# Designing a minibinder for a DUF3846 domain-containing protein

How do you grip a surface that mixes an exposed strand edge, oily side chains and scattered charges? This site on a DUF3846 domain-containing protein presents all three to an 80-residue minibinder.

Target sequence: MKGILIEPGKEPVVTTLPDSLWAIENRLGTRSEMIVLPRTPAVLFVGRYDGPIQPASLLNRTYRGRQLYGPILCYGWKSNNIQPLNKALQAEMLDRLKDTEVRV

Starting binder: MYEFELNISGRRFRMVFEADDVESIPFYRNAAKIEVDPEGYSVMIVPKKHAHLVPNLFIKSALKIEEEGDEVRFYFAPPR

Backbone model:
């Protein structure tokens, strides 16, 4: 489904993302966590890195003081379901994700 | 902020809601339960009245879905 991919050190891109739990987890390369954004119909899927030290090369974004490592996937969110990003939401989320600090 | 964790097929999936989500949060708080059946499958057990709230991610990942009385059971692969 249409969403946004953010690789560490790269700009966000609109692309086709996986739409099953296992496919998302494989794309992230580790256990997954989803973060449902406030007042925005969007969700971020991030990898869980539970060790005390993470490689600096995997640091991707900071969200509300939390370091997010590895690839990040952004989808639309409605009624407990992921949704394709519509054009307006694509533009908004590209803008919010363009810098290392995710704007809320 | 609301946090939940599901253990499905030996994998821990974490969910964080930064604000109140009137449909999602009650589902994870009150409706979804995960058990391991005698054959080793992870089984998400949902009251039939709440089955429409199950995310498509879990439906697409389920091996089979069965209704049993007032419950719907979503079967996931055993842990590796």

Residues belong to the binder unless marked as the target's. At the start, the binder's second strand pairs with the backbone of target M34 and V36, while its third helix lies against target L21 and W22. Every structure and outcome here is computed rather than measured.

## Step 1: L57P

What does L57P do to binding?

Prediction: It weakens binding. L57, in the third helix, rests against target S20, F45 and I82. The proline variant has no reliable pose, but its compact ring may reach too little of that surface.

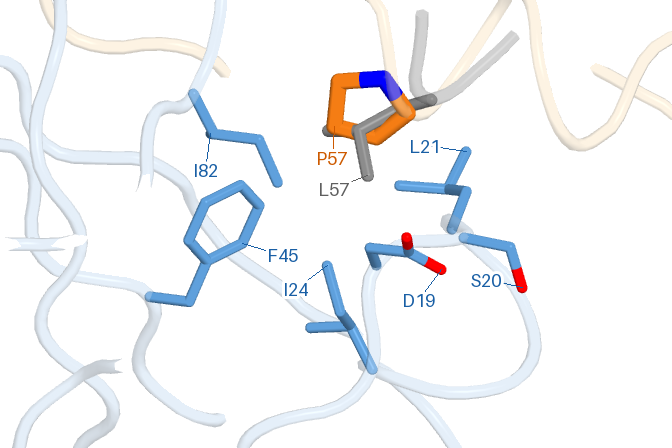
L57P near target S20, F45 and I82, with the old side chain gray, the new one orange and target residues blue. Only one of the repeated predictions is pictured each time, with dashes for its possible hydrogen bonds; a bond that most other predictions lack is treated as absent in the text.

## Step 2: E5N/F27L

Does E5N/F27L improve on the best design so far?

Prediction: No, it is a large setback. E5, in the first strand, forms a salt bridge with target R48, and F27 grazes target N80. Asparagine removes the charge, but the variant cannot be placed confidently, and either change could be responsible.

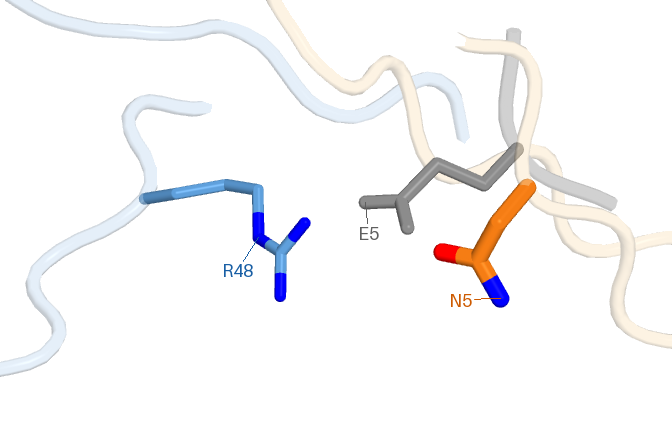
E5N beside target R48.

## Step 3: E5D

Is E5D an upgrade?

Prediction: No, a downgrade. Aspartate keeps the charge but is a carbon shorter. It may struggle to reach target R48, although the pose is too uncertain to tell.

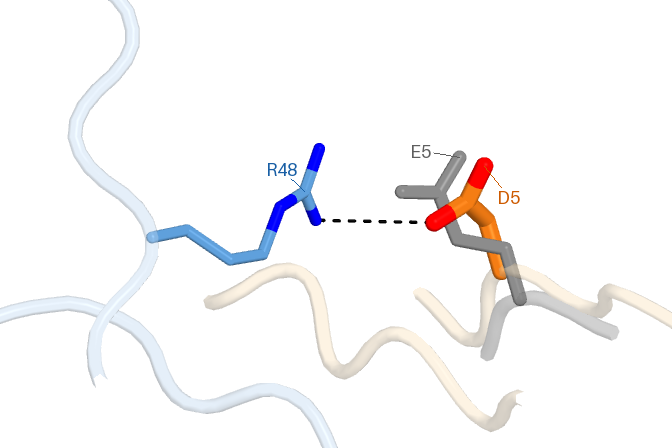
E5D beside target R48.

## Step 4: H50K/L57F

Does H50K/L57F raise, lower or preserve binding?

Prediction: It raises binding greatly. F57 keeps leucine's partners, adds target L21, M34 and W77, and makes a backbone hydrogen bond with target L21. Position 50 has no lasting contact before or after, so the larger ring filling a hydrophobic patch is the likelier cause, though neither change is isolated. Both carry forward.

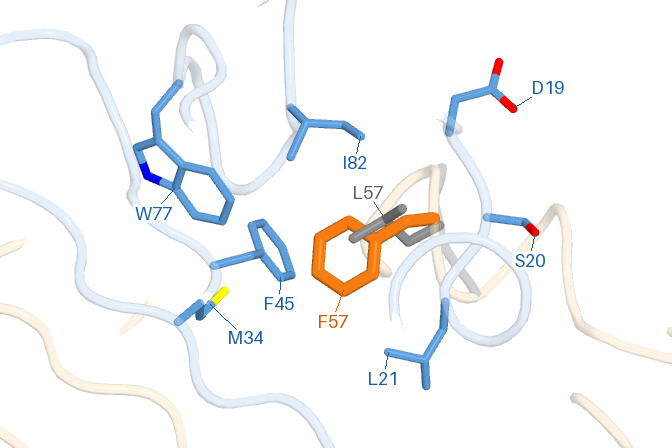
L57F among target L21, M34, F45, W77 and I82.

## Step 5: R12T/F57P

Which binds more strongly, R12T/F57P or the best design so far?

Prediction: The best design so far, by a wide margin. T12 replaces a like-charge encounter with target R48 with a hydrogen bond. However, P57 retains only target S20 and I82, and F13 shifts from target S32, M34 and F45 toward target W22. The lost packing probably dominates.

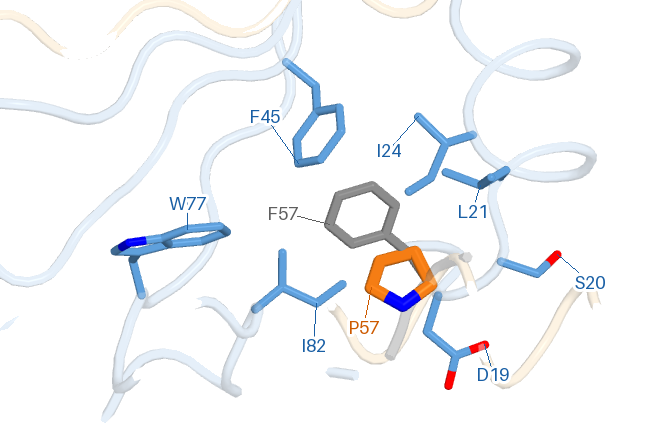
F57P near target S20, L21, F45 and I82.

## Step 6: E18Q/S61H

How does E18Q/S61H affect binding?

Prediction: It weakens binding severely. Loop residue E18 forms a salt bridge with target R64, while S61 hydrogen-bonds to the backbone of target L21 and W22. No dependable pose emerges, so lost charge and crowding by histidine both remain possible causes.

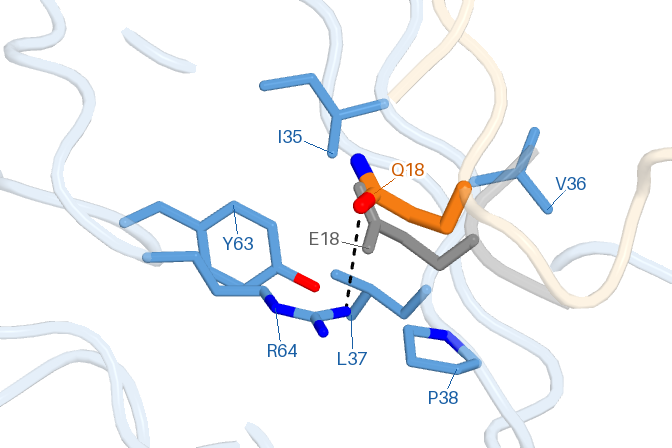
E18Q near target V36, P38, Y63 and R64.

## Step 7: A19N

Is A19N an improvement?

Prediction: No, it falls far behind. A19 sits in a loop against target P38. A larger, polar amide may not suit that close nonpolar contact, though the variant's placement is uncertain.

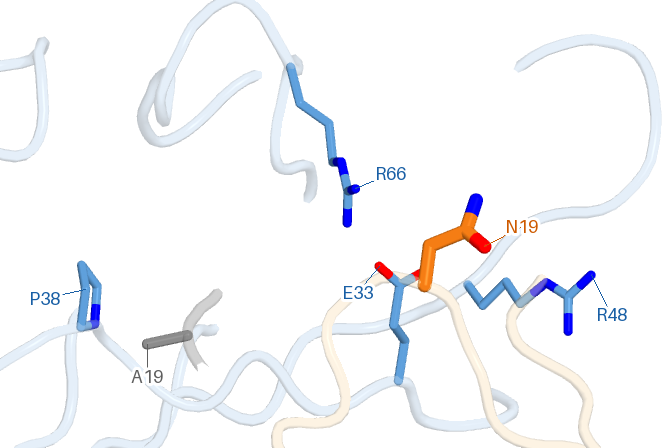
A19N laid onto the earlier design's pose, with target E33, P38, R48 and R66.

## Step 8: F27L/S61D

Does F27L/S61D count as an upgrade?

Prediction: No, a major downgrade. F27 only brushes target N80, whereas S61 bonds to the target backbone, where a charged aspartate could fit poorly. There is no trustworthy pose, and the two effects cannot be separated.

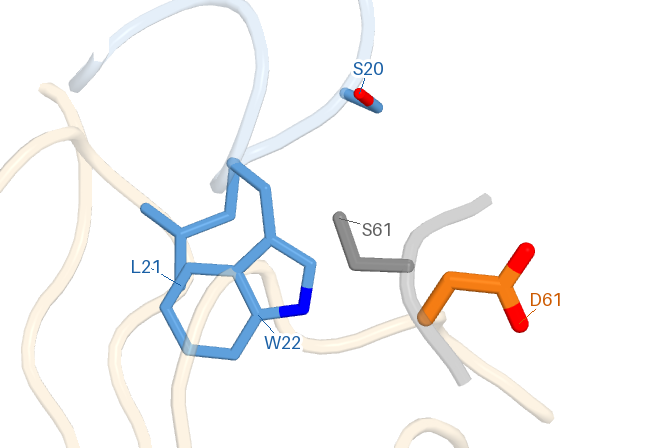
S61D laid onto the earlier design's pose, with target S20, L21 and W22.

## Step 9: M15W

Does binding rise, fall or hold with M15W?

Prediction: It falls sharply. Either side chain at this strand position touches target M34, but with tryptophan, F13 loses target F45, and F17 loses target M34 and W77. The bulky ring seems to disturb its neighbors.

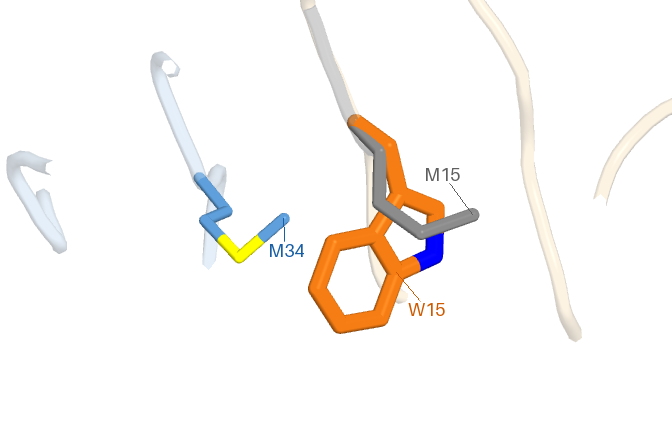
M15W against target M34.

## Step 10: R12E/R14I

How does R12E/R14I rank against the best design so far?

Prediction: They look equivalent. E12 gains a salt bridge with target R31. I14 gives up arginine's bridge to target E33 but extends the backbone pairing to target S32. Elsewhere, E5 loses target R48 and F17 loses target W77. Gains and losses may cancel, and neither change is kept.

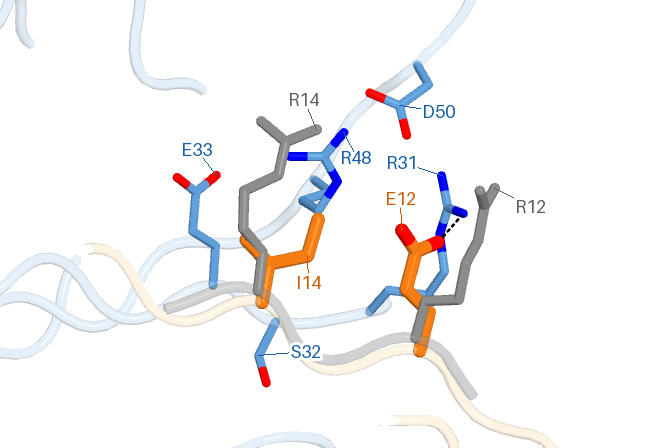
R12E and R14I near target R31, S32, E33 and R48.

## Step 11: R12E/V54W

What happens to binding with R12E/V54W?

Prediction: It drops steeply. E12 pairs with target R31 and R48, and loop residue W54 only skims target N80 and N81, while F17, A19 and Y28 all lose contacts. Since R12E is tolerated alongside R14I, suspicion falls on tryptophan's bulk, without proof.

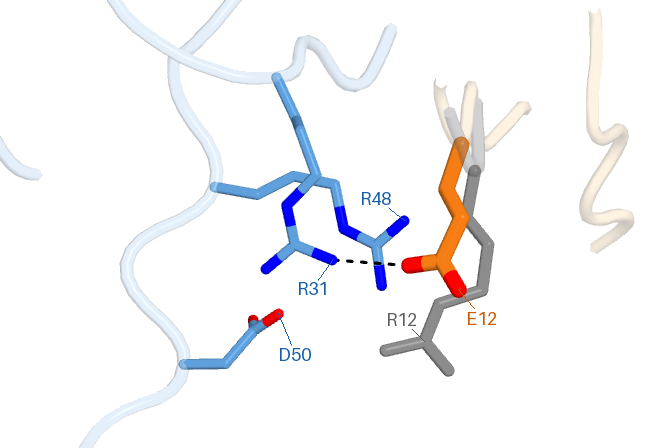
R12E near target R31, R48 and D50.

## Step 12: F57P

Does F57P alone beat the best design so far?

Prediction: No, it is far worse. Proline removes the ring that lies against target L21, M34, F45 and I82, and no convincing pose remains. This supports a central role for F57.

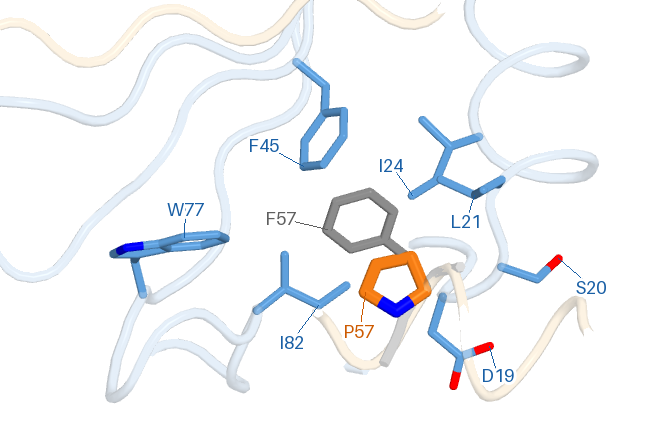
F57P near target L21, F45, W77 and I82.

## Step 13: A77P

Is A77P an upgrade?

Prediction: Yes, an upgrade. Loop residue A77 has no consistent target contact, but proline settles against target W22. Proline rings often stack well on aromatic faces, and this one may also stiffen the loop. S61 adds a backbone hydrogen bond to target W22, while N56 loses its bond to target I82. A77P carries forward.

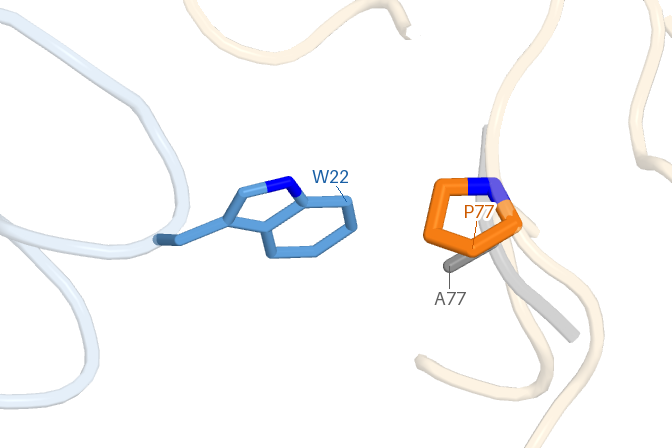
A77P beside target W22.

## Step 14: A19N

With P77 in place, does A19N raise, lower or preserve binding?

Prediction: It lowers binding greatly. Replacing the alanine against target P38 again leaves the pose unresolved, suggesting little room for asparagine there.

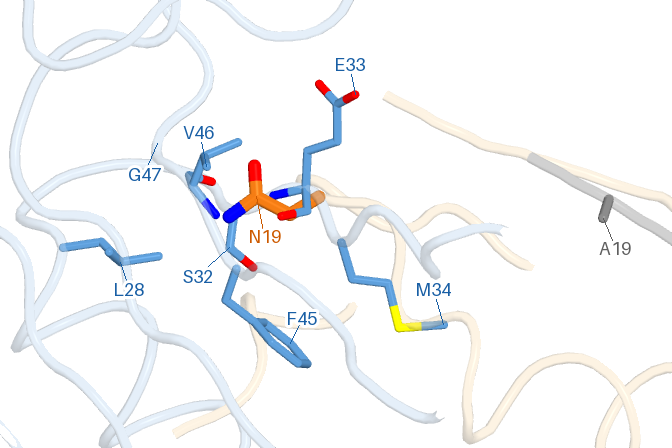
A19N laid onto the earlier design's pose, with target S32, E33, M34 and F45.

## Step 15: E5D/P26A

Which binds more tightly, E5D/P26A or the best design so far?

Prediction: The best design so far, by a long way. D5 no longer reaches target R48, and R14 and F17 lose contacts too. Position 26 has no regular target contact either way, though proline may help shape the first helix. E5D hurts alone in step 3, so it probably contributes.

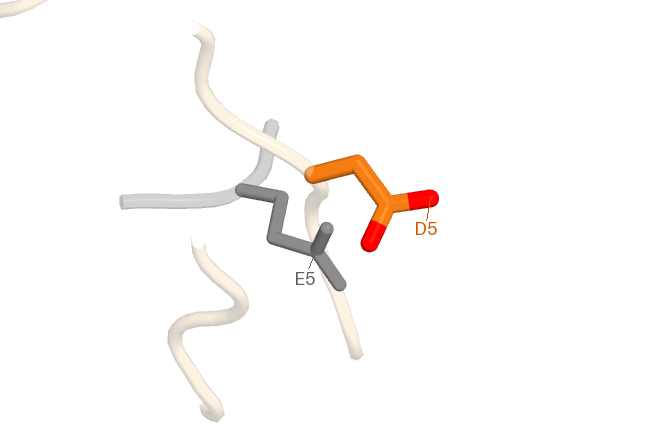
E5D with the old binder laid onto the new pose and no target residue close enough to draw.

## Step 16: M15L/F57P

What effect does M15L/F57P have on binding?

Prediction: It impairs binding heavily. L15 still touches target M34, and P57 keeps the backbone bond to target L21. Yet P57 loses target F45, and F13 slips as in step 5. F57P is damaging alone, so M15L's share is unknown.

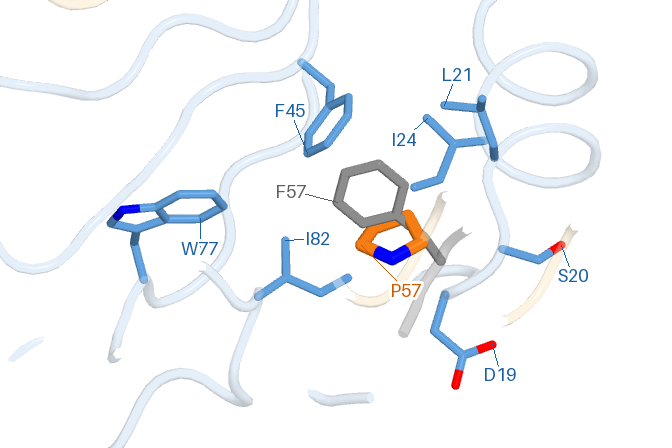
F57P near target S20, L21, F45 and I82.

## Step 17: R12T

Is R12T an improvement on its own?

Prediction: No, it is on par. Threonine hydrogen-bonds to target R31 and R48 where arginine faces like charges. Losses elsewhere, including D21's hydrogen bond to target W77, may offset that relief. The change is not kept.

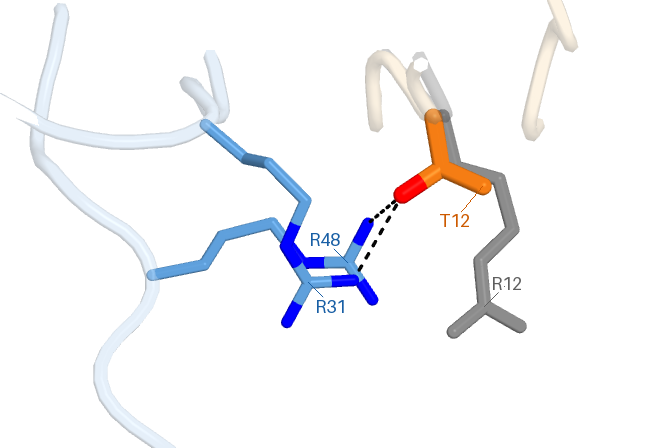
R12T near target R31 and R48.

## The resulting design

The best design overall carries H50K/L57F/A77P. It is predicted to bind far better than the start, with a confidently modelled interface.

Final binder: MYEFELNISGRRFRMVFEADDVESIPFYRNAAKIEVDPEGYSVMIVPKKKAHLVPNFFIKSALKIEEEGDEVRFYFPPPR

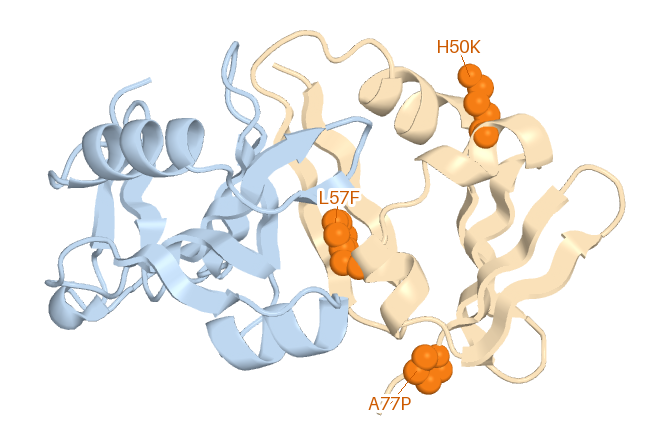
The final complex, with the target pale blue, the binder pale orange and side chains that differ from the start as orange spheres.

## What this target wants

The predictions favor a strand whose positions 14, 16 and 18 pair with the backbone of target M34 and V36, supported by hydrophobic F13, M15 and F17. They also favor phenylalanine at 57, against target L21, F45 and I82, and proline at 77, against target W22.

Around that core, they prefer glutamate at 5 and alanine at 19. Acidic E18 and small, polar S61 look worth keeping, though that evidence comes from paired changes. Position 12 is more permissive, but matching the target's arginines there brings no predicted gain.

The changes to avoid, on these predictions, are proline at 57, tryptophan at 15, asparagine at 19, a shorter side chain at 5 and possibly tryptophan at 54.